A binder to this site has to cover a mixed surface. The target, a PPM-type phosphatase domain-containing protein from Bacteroidota, presents helices in which methionines and other nonpolar residues lie close to arginines, lysines and glutamates. The chemical problem is to bury the oily groups while leaving the charged ones a partner or access to water.

The target sequence is: MVKTNTSISQLTPEDTEIQRQKNRIAESLQYARIIQKAVLPTQEQIEKVFPNHFVLLLPKDILSGDFYWIQKKGNQICFAVADCTGHGVPGAMMSVMGISFLNELVARSCDFKANRLLNQLREKVMKSLGQTGAGDISEDGMDIALCIIDQDTETLQYSGAYNPLYLIRNGELKIYSPDHMPVGVHIMEEKSFANHEIKLEEGDLIYLFSDGYPDQLGGSKNKKFMYNNFRNLLLNISNLPMDNQQELLKSTLYEWMGTNKQIDDILVMGVKYSRTNNA

The starting design, a 68-residue minibinder that meets the target with two helices, is: SERREEADRLFRRFEALFDALFGNVIASQALARKTDVTVEEEDFEPYFREMGRLYREIAATYAEIEAQ

Folding the sequences together gives this model.
Amino acid sequence: MVKTNTSISQLTPEDTEIQRQKNRIAESLQYARIIQKAVLPTQEQIEKVFPNHFVLLLPKDILSGDFYWIQKKGNQICFAVADCTGHGVPGAMMSVMGISFLNELVARSCDFKANRLLNQLREKVMKSLGQTGAGDISEDGMDIALCIIDQDTETLQYSGAYNPLYLIRNGELKIYSPDHMPVGVHIMEEKSFANHEIKLEEGDLIYLFSDGYPDQLGGSKNKKFMYNNFRNLLLNISNLPMDNQQELLKSTLYEWMGTNKQIDDILVMGVKYSRTNNA
Amino acid sequence: SERREEADRLFRRFEALFDALFGNVIASQALARKTDVTVEEEDFEPYFREMGRLYREIAATYAEIEAQ
């Protein structure tokens, strides 16, 4: 039996007020979403440094705790995908603050190291939460994969807080593992993040993502998509143009999800490396 | 009613706080993009201090809205 929406004549005065408040909350969150989206890099900004790329961002709710980021200084291209651990409004605020911190850190950097940027970001997040907290140190923060491409040396640096780097080269997937600690308060907060250096080759595919895609429930058995299926999917589409990869990731997700609700924010960023053509 | 007026004040405060956060974010981004001066950590400090304060106020205001 399919039920239509309850008619307005069936609502009590209390029910009408509850619905009014829900609508007002949604309006305020939509306003905050416009601001959040304005802080993210535009398609045009990303295309100037990565002509062959895609970003698939599907928020679970009105506001997203996931963010992507890119900033170039000289021949250093810094970019990241992050999953802020706060819920709803706090997560969205952490995302815009995180972008602001990253922009400041790049602007002041002279010696670019991916792990140093993550160590410094952790310090700024912990300082911000400690100065604004109720006295207890929160475990809020972010999981993040941060990359730096040096265009002169054609090297990729990667450092990760829980989020790995996937690199596909010649049809083969290489996984660079993160440290198992977040950007934020943690028992190992004094330990430096590891730095990985990778010599890039023409056509290398770099994927950064939050856990929303592999964790999405679906299929005939209502199970997680799983990281093995995600890896195989990326491999199978890797030879396609980046726009086609984005569309296939989106359509595969919706087919998998079926009638299930989206469980978490979904963010996948793909970049195909191309050498700079110097005349 | 008095309850409705109080709720409207909370929503307006929430939105105003987010405007202020956005203003600080945009201003700090503009500072980070300057190429004609050397920027120091102290130049960003006022913006980041205000963002931290706004973080607390936004979270508290939203919690009050949800309690309604």
């Amino acid at each position: 039996m399919v039920k239509t929406n309850t008619s307005i004549s069936q609502l009590t005065p209390e029910d009408t007020e509850i619905q009014r408040q829900k609508n007002r909350i949604a309006e305020s969150l939509q306003y905050a979403r416009i601001i959040q989206k304005a802080v993210l890099p535009t398609q045009e900004q990303i295309e100037k440094v990565f002509p062959n790329h895609f970003v698939l961002l599907l928020p679970k709710d009105i506001l997203s705790g996931d963010f992507y980021w890119i900033q170039k200084k000289g021949n250093q291209i810094c970019f990241a995908v992050a999953d802020c651990t706060g819920h709803g409004v706090p997560g969205a605020m952490m995302s815009v603050m995180g972008i602001s911190f990253l922009n400041e850190l790049v602007a002041r950097s002279c010696d670019f190291k991916a792990n140093r940027l993550l160590n410094q970001l952790r310090e700024k997040v912990m300082k911000s939460l400690g100065q604004t907290g109720a006295g207890d140190i929160s475990e809020d923060g972010m999981d993040i994969a941060l990359c730096i491409i040096d265009q002169d040396t054609e090297t990729l640096q990667y450092s990760g807080a829980y989020n790995p780097l996937y690199l596909i080269r010649n049809g083969e997937l290489k996984i660079y593992s993160p440290d198992h600690m977040p950007v934020g308060v943690h028992i190992m907060e004094e330990k430096s993040f590891a730095n990985h250096e990778i010599k890039l080759e023409e056509g290398d595919l770099i994927y950064l993502f939050s856990d929303g895609y592999p964790d999405q429930l679906g299929g005939s058995k209502n199970k997680k998509f799983m990281y093995n299926n995600f890896r195989n999917l990326l491999l199978n589409i890797s030879n396609l143009p980046m726009d086609n990869q984005q569309e296939l990731l989106k359509s595969t997700l919706y087919e998998w999800m079926g009638t299930n609700k989206q469980i978490d924010d979904i963010l996948v960023m793909g970049v195909k490396y191309s050498r700079t053509n110097n005349a | 009613s008095e309850r409705r007026e109080e709720a409207d004040r909370l929503f307006r405060r929430f939105e105003a706080l987010f405007d202020a956060l956005f203003g600080n974010v945009i201003a700090s981004q503009a500072l980070a993009r300057k190429t004609d001066v050397t920027v120091e950590e102290e130049d960003f400090e006022p913006y980041f201090r205000e963002m931290g304060r706004l973080y607390r106020e936004i979270a508290a205001t939203y919690a009050e809205i949800e309690a309604q």

Every structure and outcome here is computed, so each verdict reflects a prediction of the interface and no laboratory measurement. Each candidate mutates the best design so far and is compared with it.

## Candidate 1: D19E

Asp19, in the binder's first helix, hydrogen-bonds to target Tyr31 and packs against it. With D19E, predicted affinity increases, and the mutation is carried forward.

Glu19 still rests against the tyrosine, though this model lacks the hydrogen bond. Elsewhere, binder Tyr55 reaches target Asp140 and binder Tyr62 reaches target Leu29. The extra methylene may let the helices settle more comfortably while preserving the charge.

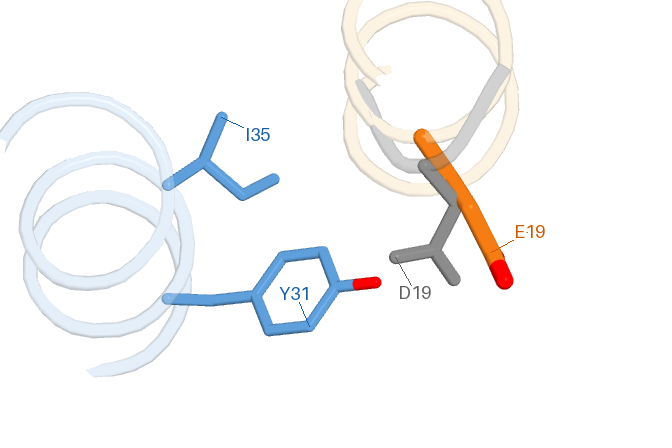
D19E beside target Tyr31 and Ile35, with the old side chain in gray, the new one in orange and target residues in blue. Here and below, any dashes link polar atoms that lie close in one sampled model; a bond that most other predictions lack is treated as absent in the text.

## Candidate 2: F18M

The neighboring Phe18 lies on a nonpolar patch formed by target Ala32, Ile35 and Met93. F18M gives a better predicted binder and is kept.

Met18 covers the same patch and also touches target Tyr31. Binder Asp8 gains a salt bridge to target Arg20, while some packing is lost, including that of binder Phe22 on target Val39. A flexible, nonpolar chain probably follows this surface more easily than a rigid ring does.

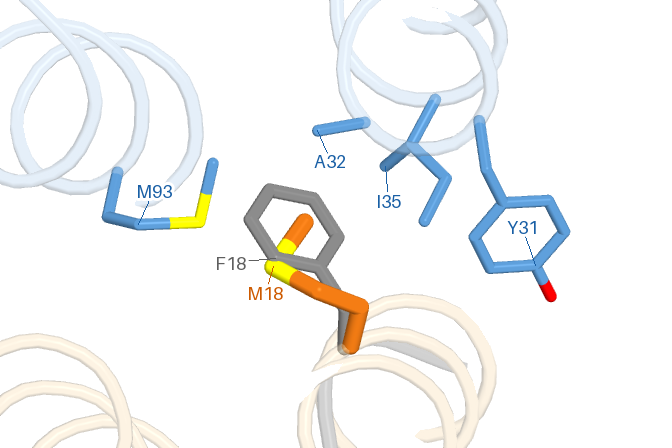
F18M among target Tyr31, Ala32, Ile35 and Met93.

## Candidate 3: D8E

Asp8, early in the first helix, forms salt bridges with target Arg20 and Arg24. D8E leaves predicted affinity essentially unchanged, so aspartate stays.

Glu8 pairs with Arg24 alone. Losing the Arg20 bridge has no evident cost, perhaps because water competes well for such charges.

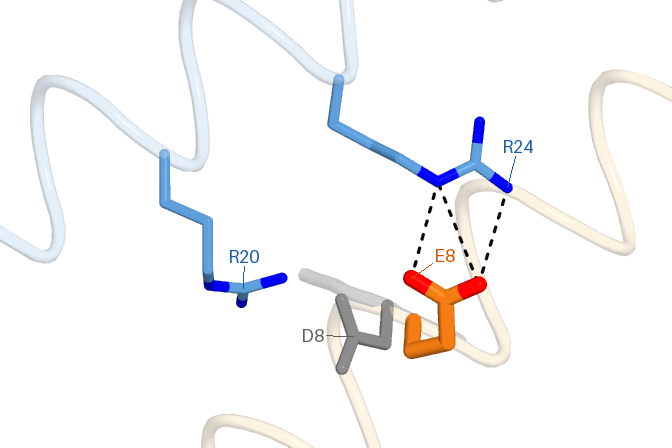
D8E with target Arg20 and Arg24.

## Candidate 4: R4E

Arg4, near the binder's amino terminus, lies against target Arg20, placing like charges together. After the charge reversal R4E, the modelled interface is about as good as before, and the mutation is set aside.

Glu4 lies against target Glu17, and binder Asp8 loses its bridge to Arg20. One repulsion seems to have been exchanged for another.

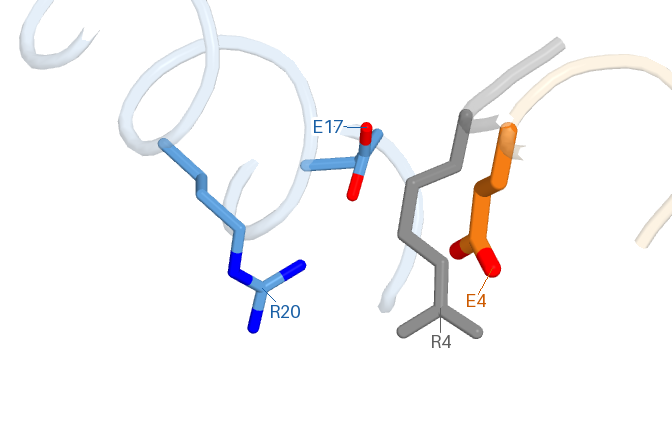
R4E with target Glu17 and Arg20.

## Candidate 5: Y55L

Tyr55, in the second helix, spreads across target Pro90, Met93, Met94, Met97 and Leu129. Y55L is a far poorer predicted binder and is discarded.

The variant cannot be placed on the target with confidence, so its contacts are unknown. Leucine is nonpolar but shorter, and it probably cannot span this broad patch. Aromatic rings also pair favorably with methionine sulfur.

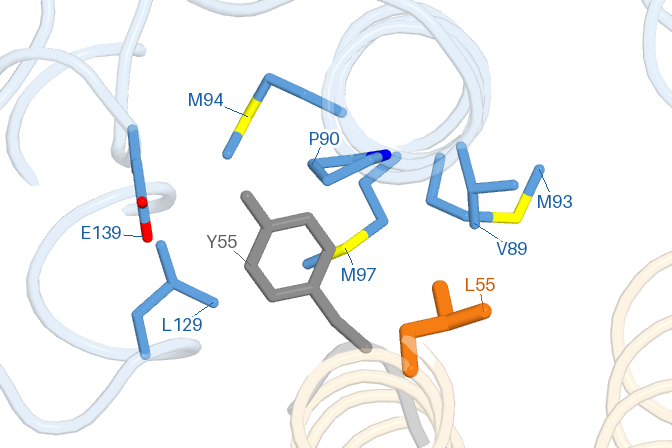
Y55L, laid onto the earlier design's pose, with target residues including Pro90, Met93, Met94, Met97 and Leu129.

## Candidate 6: M18N

Binder Met18 contacts target Tyr31, Ala32, Ile35 and Met93. With M18N, the modelled interface deteriorates sharply, and methionine is retained.

Asn18 keeps only the Tyr31 contact. Its short, polar amide presumably leaves the patch uncovered and finds little there to replace its hydrogen bonds with water. Phenylalanine and methionine both supply the reach and nonpolar surface that it lacks.

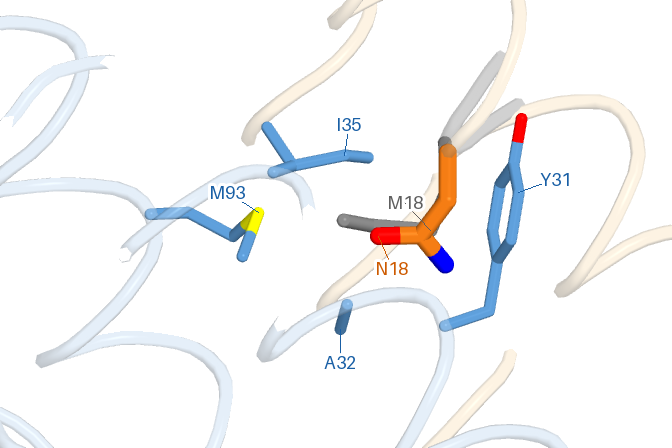
M18N with target Tyr31, Ala32, Ile35 and Met93.

## Candidate 7: E6A

Glu6, in the first helix, has no persistent contact with the target. E6A makes no appreciable difference to predicted affinity and is not adopted.

Ala6 is equally uninvolved. A few contacts shift elsewhere, but the position itself appears to contribute little to recognition.

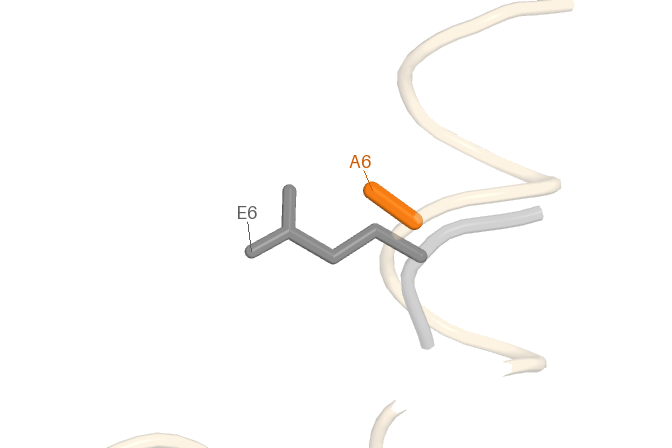
E6A, with no target residue close enough to be drawn.

## Candidate 8: D8S

D8S removes the carboxylate with which binder Asp8 bridges target Arg20 and Arg24. The modelled interface holds level, and the best design so far stands.

Ser8 only grazes target Gln21, while binder Phe14 gains contact with target Leu29. Since aspartate, glutamate and serine fare alike, the salt bridges from this position seem dispensable.

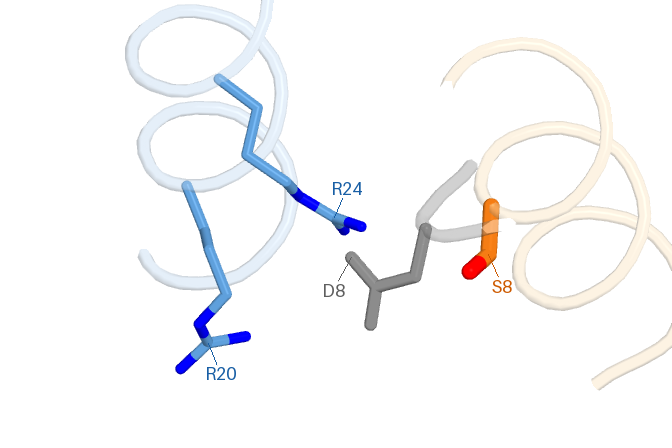
D8S with target Arg20 and Arg24.

## Candidate 9: I58L

Ile58, in the second helix, rests on target Met93. The I58L candidate is neither a better nor a poorer predicted binder, so isoleucine remains.

Leu58 makes the same contact, and binder Tyr62 adds one to target Pro90. The two isomers offer similar nonpolar bulk, which apparently matters more here than where the chain branches.

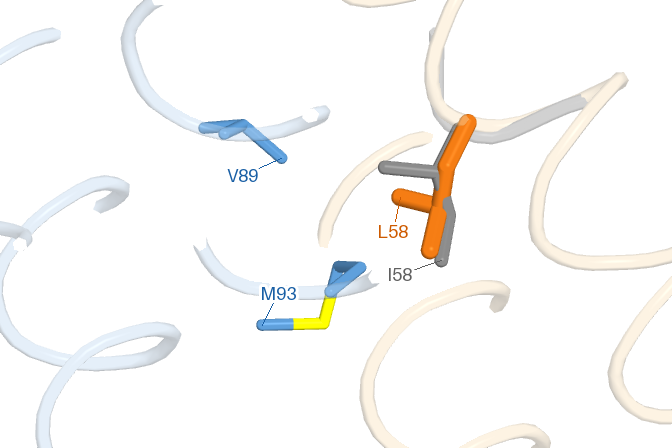
I58L with target Val89 and Met93.

## Candidate 10: R12L, Q29R, E41H and R56V

In the first helix, Arg12 brushes target Arg24, and Gln29 brushes target Val39, Ile99 and Asn103. In the second, Glu41 forms salt bridges with target Arg108 and Lys124, and Arg56 hydrogen-bonds to the backbone of target Leu129. When R12L, Q29R, E41H and R56V are made together, predicted affinity decreases steeply, and none is kept.

Leu12 remains marginal, and Arg29 hydrogen-bonds to the backbone of target Ala38. His41 hydrogen-bonds to target Glu104 and Lys124, while Val56 lies against target Thr132, Ala134 and Ile137. The new contacts may fail to repay the lost salt bridges and backbone hydrogen bond, but no single mutation can be blamed.

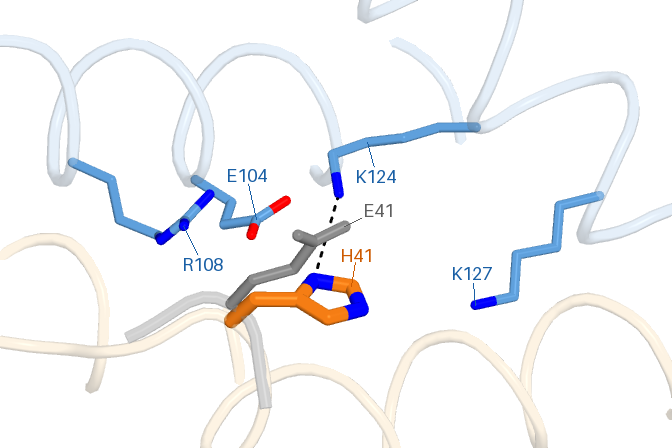
E41H with target Glu104, Arg108, Lys124 and Lys127.

## Candidate 11: F44Y

Phe44, in the second helix, lies against target Glu104 and Arg108. Predicted affinity is steady with F44Y, which is left behind.

Tyr44 has the same partners. The ring probably does the work in both cases, with the added hydroxyl tolerated in these polar surroundings.

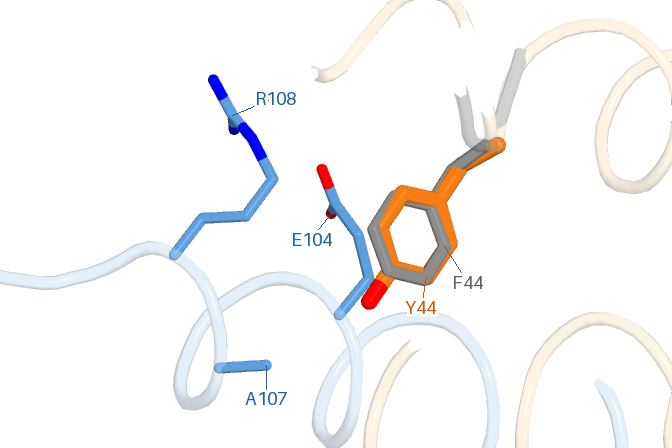
F44Y with target Glu104, Ala107 and Arg108.

## Candidate 12: R3I

Arg3, at the start of the first helix, makes no lasting contact with the target. R3I yields a much poorer predicted binder and is dropped.

Ile3 makes no lasting contact either, and the only loss is the packing of binder Arg4 on target Arg20. The contacts do not explain so large an effect.

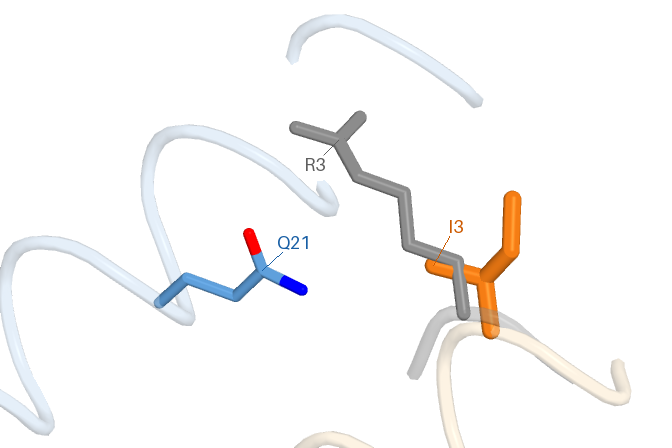
R3I with target Gln21.

## Candidate 13: R4E, F11L, E45D and F48T

In the first helix, Arg4 lies against target Arg20, and Phe11 against target Arg24 and Ile25. In the second, Glu45 bridges to target Lys127, and Phe48 covers target Ser100, Phe101, Glu104 and Lys124. With R4E, F11L, E45D and F48T combined, the modelled interface improves, and all four are carried forward.

Glu4 now bridges to Arg20, although it remains near target Glu17 and binder Asp8 loses its own Arg20 bridge. Leu11 and Asp45 keep their predecessors' partners. Thr48 contacts target Phe101, Lys124, Lys127 and Ser128, and hydrogen-bonds to Lys124.

A small hydroxyl-bearing residue may suit this lysine-rich edge better than a phenyl ring. The credit nevertheless belongs to the set, since only R4E has been tried alone, and it was neutral then.

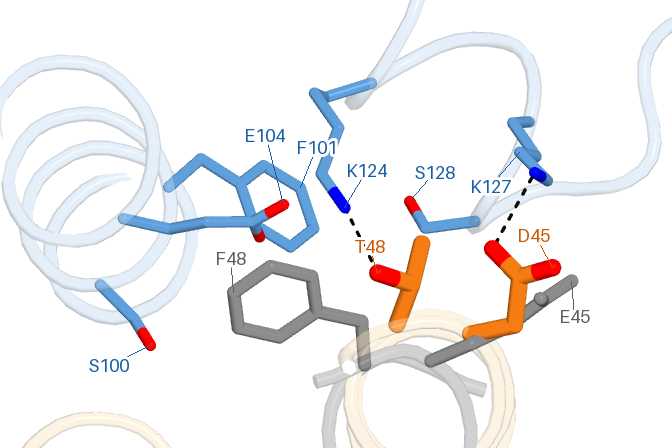
F48T and E45D with target Ser100, Phe101, Glu104, Lys124, Lys127 and Ser128.

## Candidate 14: E15Q, L21F, Q29N and F44L

Binder Glu15 hydrogen-bonds to target Ser28 and packs against it and Tyr31, while binder Leu21 touches target Val96. Binder Gln29 skims target Asn103, and binder Phe44 rests on target Glu104 and Arg108. Together, E15Q, L21F, Q29N and F44L leave predicted affinity about where it was, and the set is not adopted.

Phe21 extends over target Met93, Val96 and Met97, and Asn29 hydrogen-bonds to target Ser100 and Glu104. However, Gln15 keeps only Tyr31, Leu44 keeps only Arg108, and binder Leu11 loses its packing. Gains and losses may cancel, though the individual effects cannot be separated.

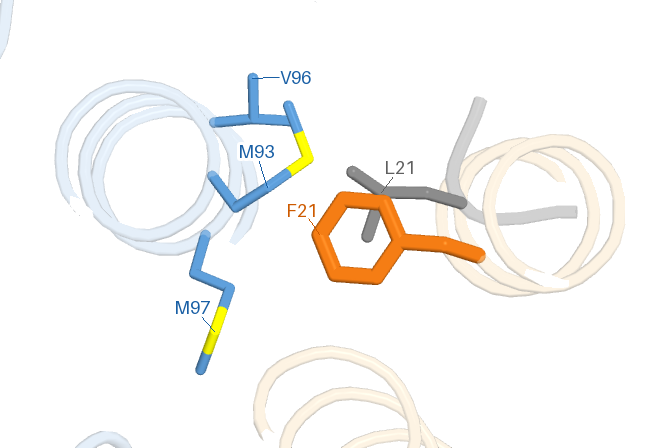
L21F with target Met93, Val96 and Met97.

## Candidate 15: G52N

Gly52, in the second helix, only just reaches target Met97, Ser128 and Leu129. G52N is a comparable predicted binder, and glycine stays.

Asn52 packs against target Ser128 and hydrogen-bonds to it. Meanwhile, binder Met18 loses contact with target Met93, and binder Glu19 with target Tyr31. There is room for a side chain, but its benefit may be offset along the other helix.

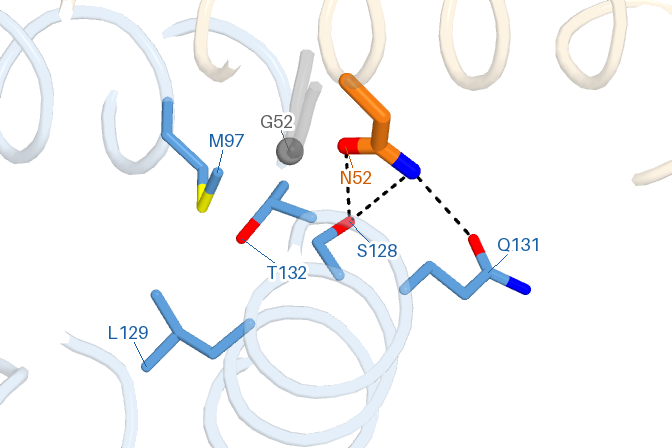
G52N with target residues including Met97, Ser128 and Leu129.

## Candidate 16: R12D

Arg12, in the first helix, has no stable target partner in the best design so far. The modelled interface neither improves nor deteriorates with R12D, which is not kept.

Asp12 forms a salt bridge with target Arg24. Binder Asp8 regains target Arg20 as binder Glu4 loses it. Another carboxylate probably adds little where the arginines already have acidic partners.

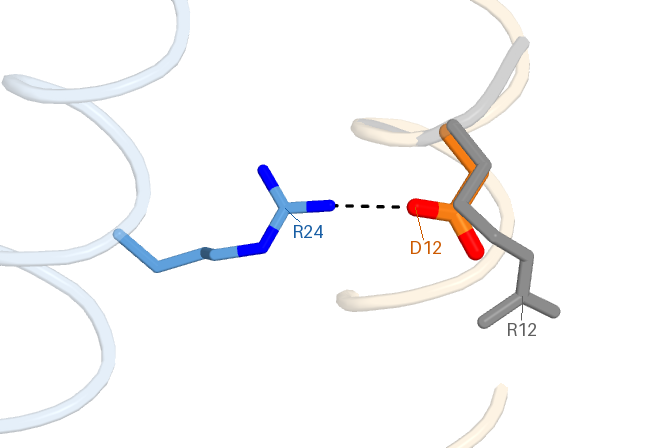
R12D with target Arg24.

## What this target wants from a binder

The best design overall is candidate 13, which carries R4E, F11L, F18M, D19E, E45D and F48T. It is a far better predicted binder than the starting design, and its interface is modelled with confidence.

Its sequence is: SEREEEADRLLRRFEALMEALFGNVIASQALARKTDVTVEEEDFDPYTREMGRLYREIAATYAEIEAQ

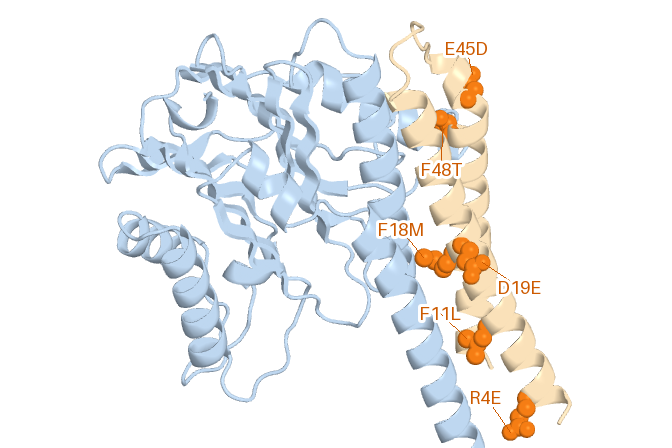
The whole final complex, with the target in pale blue, the binder in pale orange and the side chains that differ from the start as orange spheres.

The predictions favor nonpolar coverage of the surface around target Met93. Binder position 55 does much better with tyrosine than with leucine, suggesting a need for a broad aromatic ring. Position 18 calls for a long nonpolar chain against target Ala32, Ile35 and Met93, with methionine preferred to phenylalanine. Binder Phe14, Phe22 and Tyr62 extend this packing, although they were never varied, and position 58 accepts isoleucine or leucine.

At the polar margins, the models favor glutamate over aspartate at binder position 19, beside target Tyr31. Binder Thr48 and Asp45 face the target's lysines and are favored as a group with Glu4 and Leu11. Position 44 accepts either phenylalanine or tyrosine against target Arg108. Adding or removing salt bridges to target Arg20 and Arg24 through single mutations makes little predicted difference.

The predictions argue against a short polar residue at binder position 18, leucine at 55 and, for unexplained reasons, isoleucine at 3. They also suggest caution in replacing binder Glu41 and Arg56, whose polar contacts are altered in a combination that fares much worse.